# Nanobody mutations against a Wickerhamomyces ADP-ribose 1''-phosphate phosphatase

A lysine at the end of a helix, its positive charge carried on a long, flexible chain, marked the binding site on the Wickerhamomyces ADP-ribose 1''-phosphate phosphatase. Beside it lay strands bearing hydrophobic side chains and a glutamine. The binder was a 125-residue nanobody. All structures and outcomes here were predicted by modelling, and none was tested experimentally.

Target sequence: MSINYIKGDLLKLLKSPIQKYILHSCNCLGSWGGGFAYQLSNRYPQARQAYERYCSDNTNTLGTAILIPSDDHKYQIICLFTSMGGGGLQDSPNEILKNTEKALNHLKTKIDEDSEIHMPMINSGIFRTPWEDTTNILQKFNYKYNVYVL

Starting nanobody: QVQLQESGGGLVQAGGSLRLSCAASGRTSSLITMGWFRKAPGKEREFVAAIRVLFGFTYYADSVKGRFAFSRDNAKNTVYLQMNSLKPEDTAVYYCVASEKFSLRYERSSSWSYWGQGTQVTVSS

The predicted pose of the binder on its target:
């Protein structure tokens, strides 16, 4: 397990034909409307549509993870379902943290435990979760994390 | 455990078509990806195609793109490989494969947990 910090925009810096995992936190309503999710929706409209369809067709997604390939198939987008709604009004920081851990436990059944992951600082923006609390959860798993900080 | 059974192999003339089937049984609800590999005499096992159970996203080896189409019947836990415009170079034993985990190295045979017994495809000129 390692946490490496990279200064810069993930989608600008992650440019290579090498297949990679991109991880982000998302809601169960099917809304990629803010932050990093908004960037993904603009860049990968087919991946956005798959996420929206999944949320429409499925209930009880909170605390789970799915993998959606990017439109060019160069990346696998890991969607952690950490919040019920967009904007965080019904999701406390403690609930978001608990669901982040649950979703990462679910992800552990779907990919190799030593996988390299590229991600923004999840949970720290609109959900007002201190980044340290998220890193305490990340450290419970054996992934190689590359965290992109603007 | 998961068991995989291939069918639909046979002899076909160059330019012809075959449809391979793979039926999965056992603990199939945990599968997230299925695929096909092939082994020709004197060659190593070669990735042919993969399909994601969720949403049905497909991946193909460059040598078969545009000629082969991979699909899944969700109701029957069965996947199909439609092989069109067959060439003598497609002659091989075709293996159905499956995994409970996704791997970025899905073109490697070591990335797959379950293997069928194989079905022979022979393409004559």
């Amino acid at each position: 397990m390692s946490i490496n910090y990279i200064k810069g925009d993930l989608l600008k810096l992650l440019k290579s034909p090498i297949q990679k995992y991109i991880l982000h936190s998302c809601n169960c309503l099917g809304s990629w409307g803010g932050g990093f999710a908004y960037q993904l929706s603009n860049r990968y409209p087919q991946a956005r549509q798959a996420y929206e369809r999944y949320c429409s067709d499925n209930t009880n997604t909170l605390g789970t993870a799915i993998l959606i390939p990017s439109d060019d198939h160069k990346y696998q987008i890991i969607c952690l379902f950490t919040s019920m709604g967009g904007g965080g009004l019904q999701d406390s920081p403690n609930e978001i943290l608990k669901n982040t851990e649950k979703a990462l436990n679910h992800l552990k059944t779907k990919i190799d435990e030593d996988s390299e992951i590229h991600m923004p600082m999840i949970n720290s923006g609109i959900f007002r979760t201190p980044w340290e609390d998220t890193t305490n959860i990340l450290q419970k798993f054996n992934y190689k994390y590359n965290v992109y900080v603007l | 455990q998961v068991q995989l059974q291939e069918s639909g192999g046979g002899l076909v003339q160059a330019g012809g078509s075959l449809r391979l089937s793979c039926a999965a049984s056992g603990r199939t609800s945990s599968l997230i990806t299925m695929g096909w590999f092939r082994k020709a005499p004197g060659k190593e096992r070669e990735f042919v195609a993969a399909i994601r159970v969720l949403f049905g996203f497909t991946y193909y080896a460059d040598s078969v793109k545009g000629r082969f189409a991979f699909s899944r019947d969700n109701a029957k836990n069965t996947v199909y490989l439609q092989m069109n415009s067959l060439k003598p170079e497609d002659t091989a034993v075709y293996y159905c494969v499956a995994s409970e985990k996704f791997s970025l190295r899905y073109e490697r045979s070591s990335s797959w947990s379950y293997w069928g017994q194989g079905t022979q495809v022979t393409v004559s000129s």

Numbering runs sequentially along each chain, without an antibody numbering scheme. Mutations always refer to the nanobody, and each design was compared with its parent, the best sequence up to that point.

## 1. I32F+R52F+E107Q

I32F+R52F+E107Q was likely a major setback. In CDR2, Arg52 had hydrogen-bonded to target Gln76 and the Leu67 backbone, whereas phenylalanine, lacking polar groups, only packed against Pro69 and Gln76. CDR1 residue 32 shifted from target Lys110 to Leu67, and binder Leu54 lost target Ile66. CDR3 residue 107 made no lasting contact either way. No single mutation could be blamed.

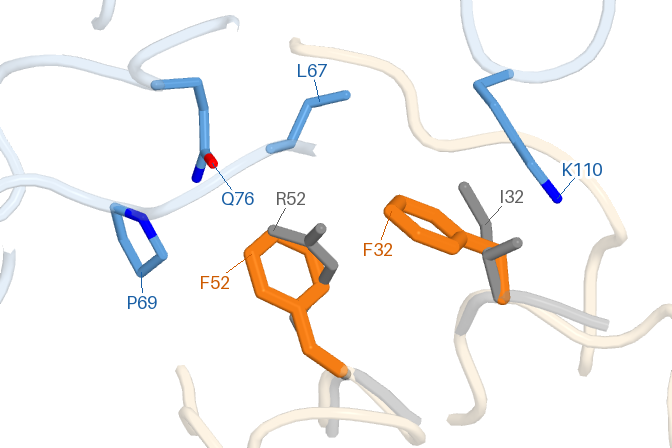
R52F and I32F near target Leu67, Pro69, Gln76 and Lys110, with old side chains gray, new ones orange and target residues blue. The close-ups each come from a single predicted structure, whose polar contacts are dashed; the text goes by what most predictions agree on, which may be fewer bonds.

## 2. L104T

With L104T, predicted binding fell sharply. Leu104 in CDR3 had rested against target Gln19, Lys20, Tyr21 and Gln76, but threonine reached only Gln19 and Tyr21. Elsewhere, binder Leu54 and Phe55 lost contacts while Phe57 and Phe102 gained some. Threonine was probably too short and polar to cover this patch.

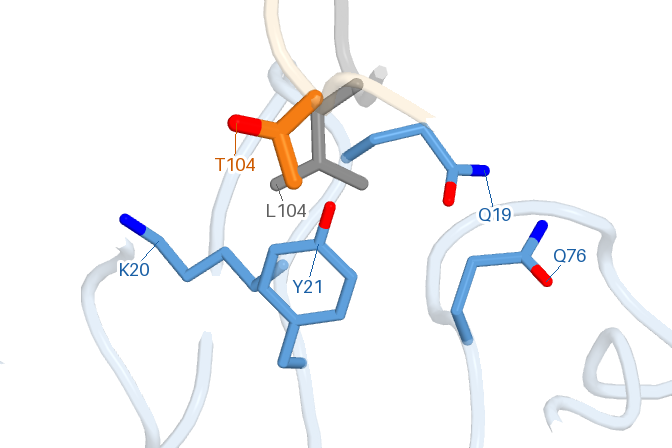
L104T with target Gln19, Lys20, Tyr21 and Gln76.

## 3. R52E

In terms of predicted binding, R52E was an improvement, and it became the parent. Glutamate gave up the arginine's hydrogen bonds to target Leu67 and Gln76 and found no steady partner, while binder Phe55 gained target Ile66. These contacts hardly explained the gain, though an acid may have suited a site containing several lysines.

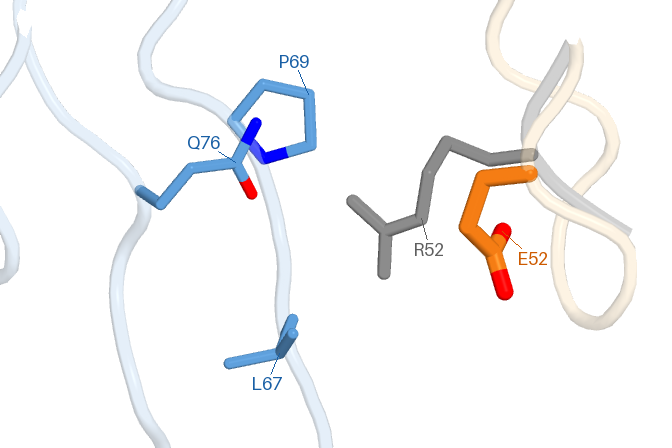
R52E with target Leu67, Pro69 and Gln76.

## 4. E52I+L54E+S110E

E52I+L54E+S110E was expected to worsen binding greatly. CDR2 residue 54 traded packing on target Tyr54 and Ile66 for a salt bridge to Lys110. Binder Ile52 only grazed target Gln76, and CDR3 residue 110 still had no regular contact. Binder Phe55 lost target Ile68, and binder Lys101 lost target Thr109 but gained a hydrogen bond to the Lys108 backbone. The cause of the drop was not isolated.

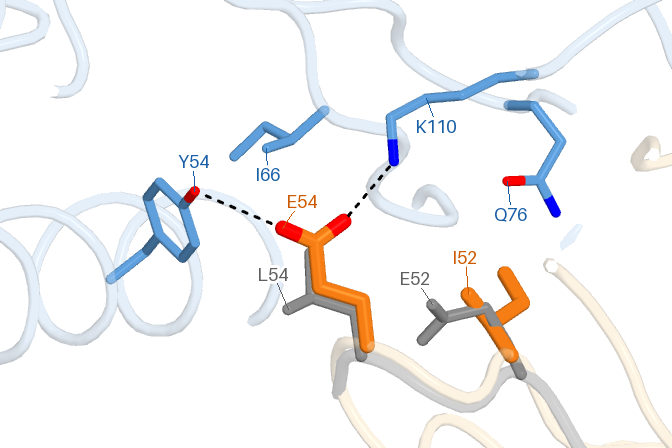
L54E and E52I with target Tyr54, Ile66, Gln76 and Lys110.

## 5. Y59S

The sequence containing Y59S bound more loosely in the model. Tyr59 in CDR2 had lain against target His73 and hydrogen-bonded to Gln76. Serine kept a hydroxyl but made neither contact, presumably for lack of reach. Binder Phe57 and Lys101 also lost target Ile68 and Ile111, respectively.

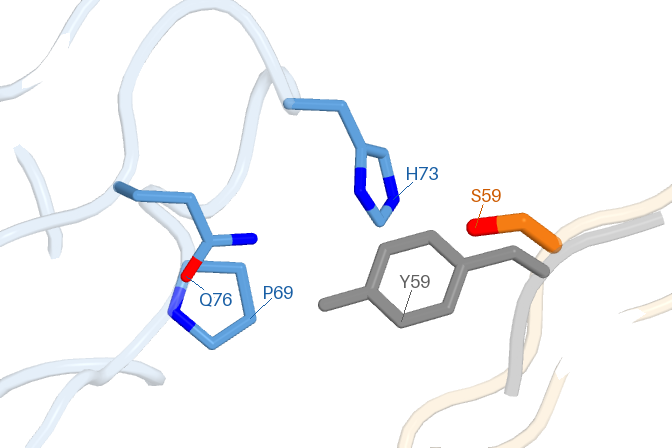
Y59S with target Pro69, His73 and Gln76.

## 6. F55L

F55L was likely an improvement and was carried forward. In CDR2, leucine kept the ring's contacts with target Tyr54 and Ile66 but not Ile68. Binder Leu54 lost target Ile66, while binder Lys101 gained a hydrogen bond to the target's Lys108 backbone. The smaller hydrophobic side chain may have let the loops settle more comfortably.

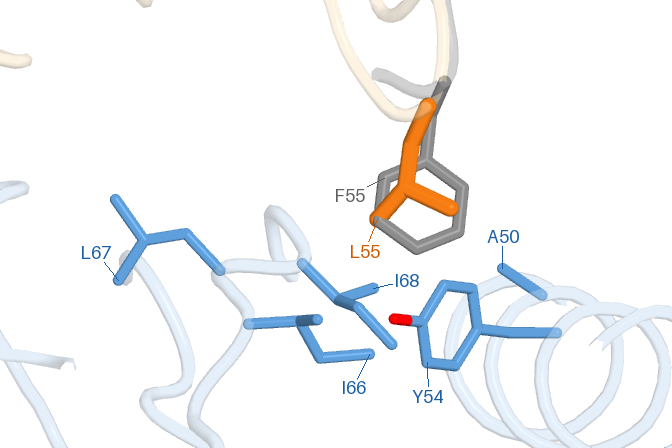
F55L with target Ala50, Tyr54, Ile66, Leu67 and Ile68.

## 7. R108S

With R108S, predicted binding stayed put, and so did the parent. Neither side chain at this CDR3 position held a contact with the target, which probably made the charge dispensable.

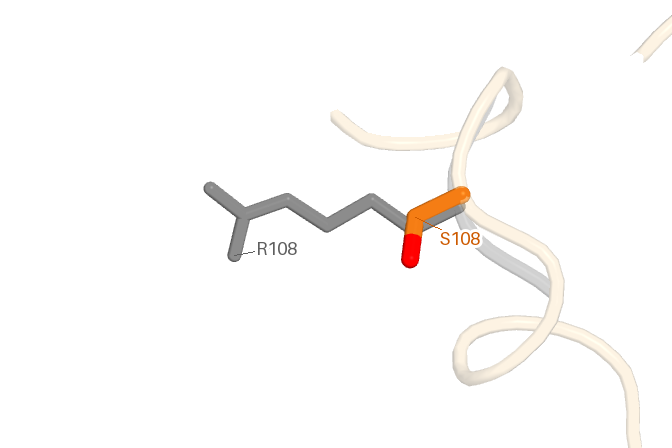
R108S, with no target residue close enough to draw.

## 8. E100Q

For predicted binding, E100Q was neither a gain nor a loss, and it was not kept. Acid and amide alike only brushed target Thr109, suggesting that this CDR3 charge contributed little.

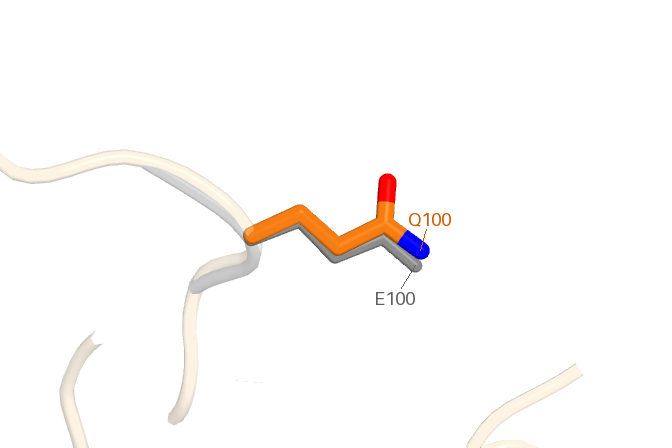
E100Q, with no target residue near enough to show.

## 9. F57Y+E100G+L104R

F57Y+E100G+L104R was expected to weaken binding severely. The model could not place this nanobody reliably, so its contacts were unknown. In the parent, Phe57 in CDR2 had covered target Ala50, Ile68 and Pro69, and Leu104 had sat against target Lys20 and its neighbours. A hydroxyl on a nonpolar patch, a more flexible CDR3 or an arginine beside a lysine could each have contributed.

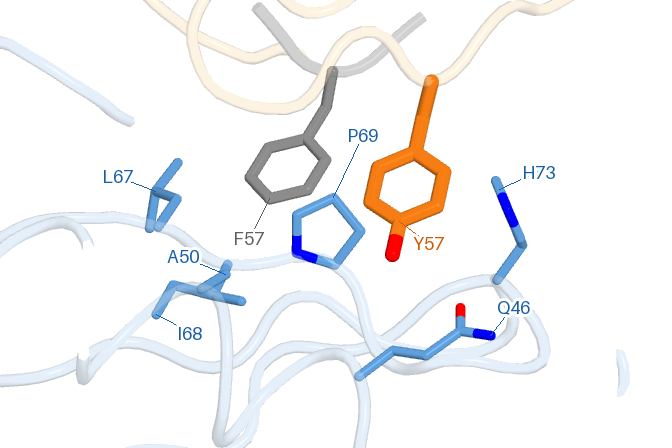
F57Y with target residues including Ala50, Ile68 and Pro69.

## 10. L54M

The sequence containing L54M bound with about unchanged tightness in the model and was set aside. Binder Leu54 had packed on target Tyr54, whereas methionine only skimmed Ile66 and Lys110. That packing was apparently worth little.

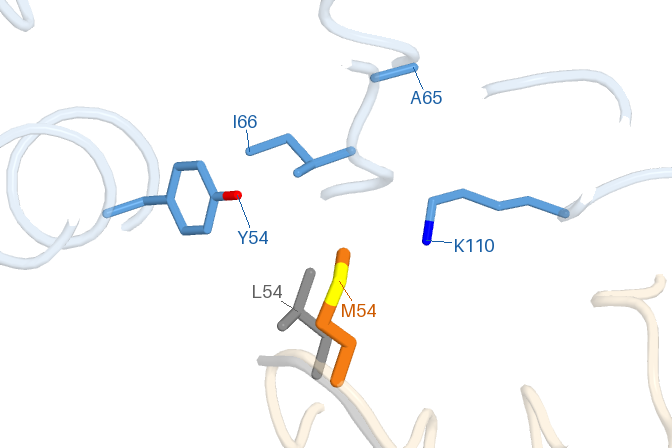
L54M with target Tyr54, Ala65, Ile66 and Lys110.

## 11. I32Y+L54E+R108S

I32Y+L54E+R108S was likely an improvement, and all three mutations entered the parent. Binder Ile32 had only grazed target Thr109 and Lys110, but tyrosine packed against Leu67 and Lys110. Binder Glu54 left target Tyr54 for a salt bridge to Lys110, so the lysine met both a ring and an opposite charge. Binder Ser108 made no steady contact, and Lys101 lost a hydrogen bond to the target's Ile111 backbone.

Since R108S alone had been neutral, the gain probably came from I32Y, L54E or both. The same salt bridge had appeared in design 4, so it was no guarantee by itself.

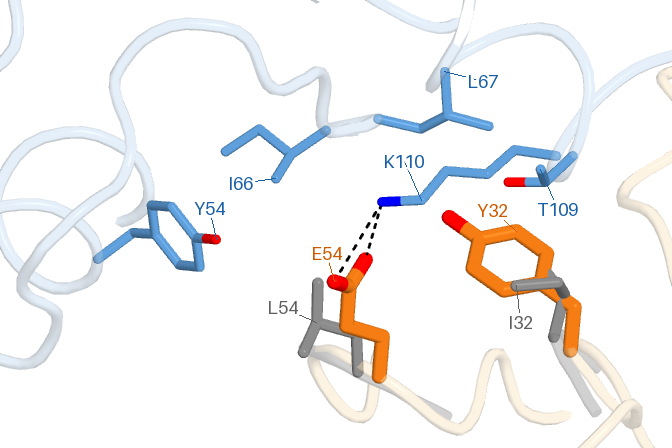
L54E and I32Y with target Tyr54, Ile66, Leu67, Thr109 and Lys110.

## 12. Y32F+Y59N+F102T

With Y32F+Y59N+F102T, predicted binding dropped steeply. Binder Phe32 kept target Lys110 but lost Leu67. Binder Asn59 only brushed target His73, losing Pro69 and the hydrogen bond to Gln76. In CDR3, Thr102 preserved a backbone-to-backbone hydrogen bond with target Lys110 but none of the ring's packing on Tyr21, Leu67 and Gln76. The three losses could not be weighed separately.

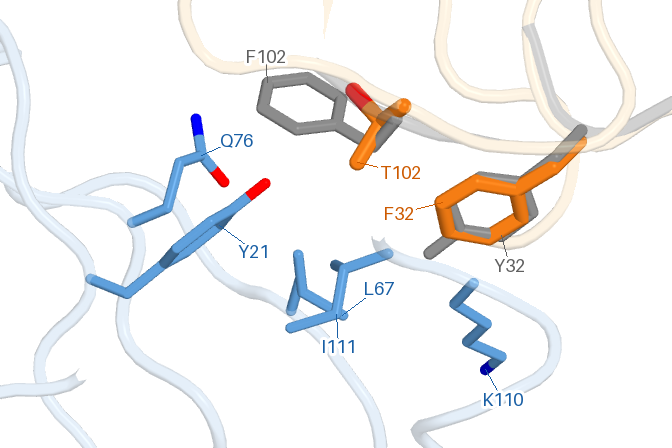
F102T and Y32F with target Tyr21, Leu67, Gln76, Lys110 and Ile111.

## 13. E52T+F57S+S109P

In predicted binding, E52T+F57S+S109P was a step backward from the parent. Binder Ser57 retained target Pro69 but not Ala50 or Ile68. Binder Leu55 lost target Ile66, while Tyr59 added packing on target Gln76. Binder residues 52 and 109 had no steady contacts before or after. The missing ring was a plausible cause, though the lost charge or the new CDR3 proline could also have mattered.

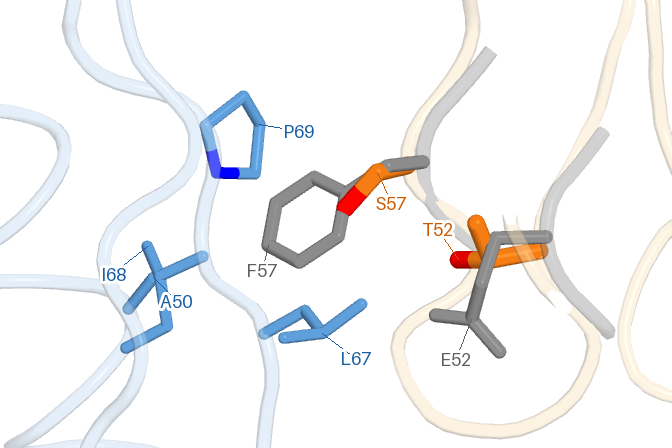
F57S and E52T with target Ala50, Leu67, Ile68 and Pro69.

## 14. E100N

E100N was expected to leave binding much as it was, and the parent stood. Asparagine made the same glancing contact with target Thr109, again suggesting little need for a charge here.

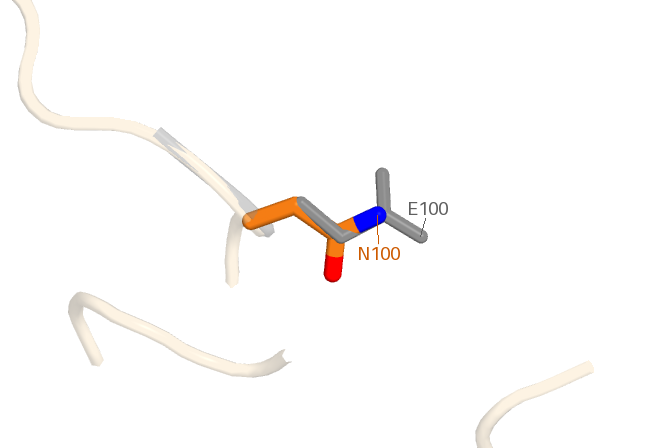
E100N, with no target residue close enough to draw.

## 15. S99A

The sequence containing S99A bound about as tightly as the parent in the model and was not adopted. This CDR3 residue had no lasting target contact with or without its hydroxyl.

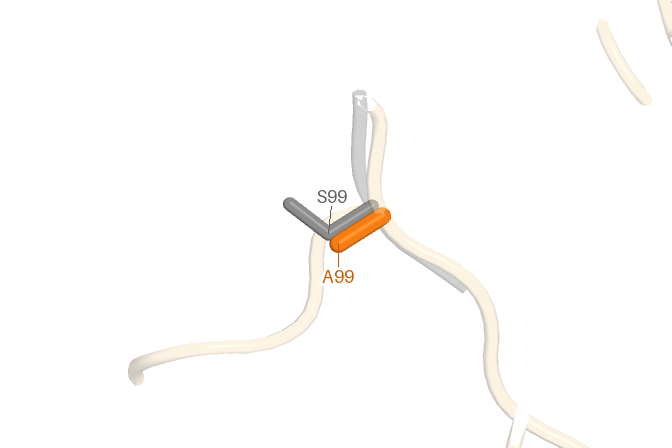
S99A, with no target residue near enough to show.

## 16. F102G

F102G was likely a major setback. Glycine kept the backbone hydrogen bond to target Lys110 but lost Tyr21, Leu67 and Gln76, and binder Tyr32 also came off target Leu67. As with threonine in design 12, the backbone bond survived without the ring, suggesting that side-chain packing was what made this position valuable.

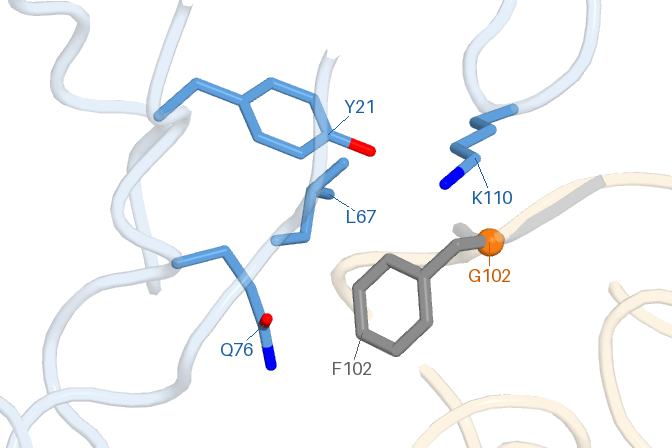
F102G with target Tyr21, Leu67, Gln76 and Lys110.

## 17. L104F

With L104F, predicted binding went down. Phenylalanine touched the same target residues as leucine, Gln19, Lys20, Tyr21 and Gln76, although binder Tyr59 lost target Pro69. The contacts explained little, but with threonine also faring poorly, leucine's size and shape seemed to fit best.

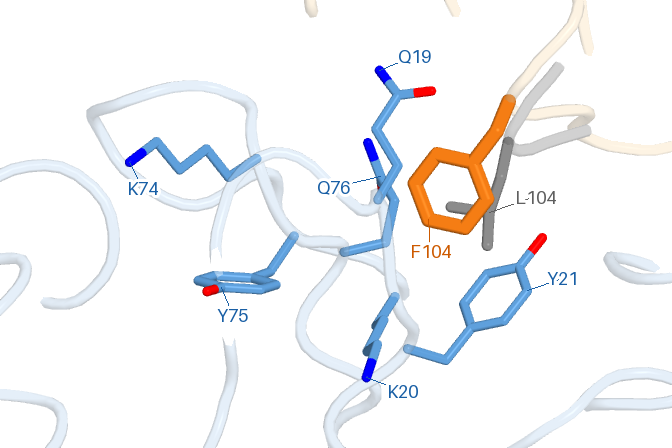
L104F with target residues including Gln19, Lys20, Tyr21 and Gln76.

## 18. T58L

For predicted binding, T58L was level with the parent, which was retained. Both side chains at this CDR2 position scarcely reached target His73, so the added hydrophobic bulk probably had nothing to pack against.

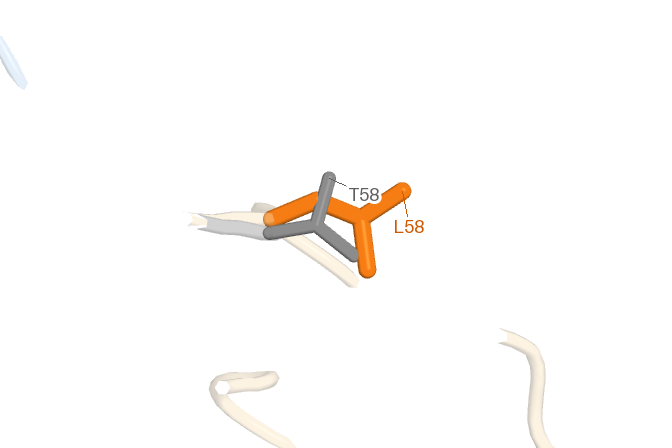
T58L, with no target residue close enough to draw.

## The best design

Design 11 was the best overall, carrying I32Y+R52E+L54E+F55L+R108S. It had a confidently modelled interface and was predicted to bind far better than the starting nanobody.

Final sequence: QVQLQESGGGLVQAGGSLRLSCAASGRTSSLYTMGWFRKAPGKEREFVAAIEVELGFTYYADSVKGRFAFSRDNAKNTVYLQMNSLKPEDTAVYYCVASEKFSLRYESSSSWSYWGQGTQVTVSS

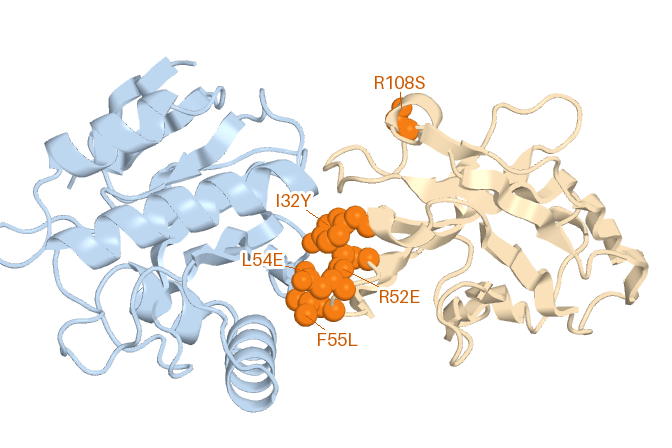
The final complex, with the target pale blue, the binder pale orange and side chains that differ from the start shown as orange spheres.

## What the target wants from a binder

The predictions favored a hydrophobic CDR3 anchor: Phe102 against target Tyr21, Leu67 and Gln76, and Leu104 against target Gln19, Lys20, Tyr21 and Gln76. Binder Lys101 and Tyr106 contacted the target's helix end and Gln19, respectively, but were never varied.

In CDR2, they favored leucine over phenylalanine at 55, glutamate over arginine at 52, and a tyrosine at 59 to reach target His73 and Gln76. Binder Phe57 suited the nonpolar patch of target Ala50, Ile68 and Pro69, although it was never changed alone. Around target Lys110, the preferred pairing was binder Tyr32 with Glu54, whose separate contributions remained unresolved.

The tested single changes at binder positions 58, 99, 100 and 108 made little predicted difference. The predictions argued against stripping the rings from 59 or 102, and against exchanging Leu104 for either a small polar residue or a bulkier aromatic one.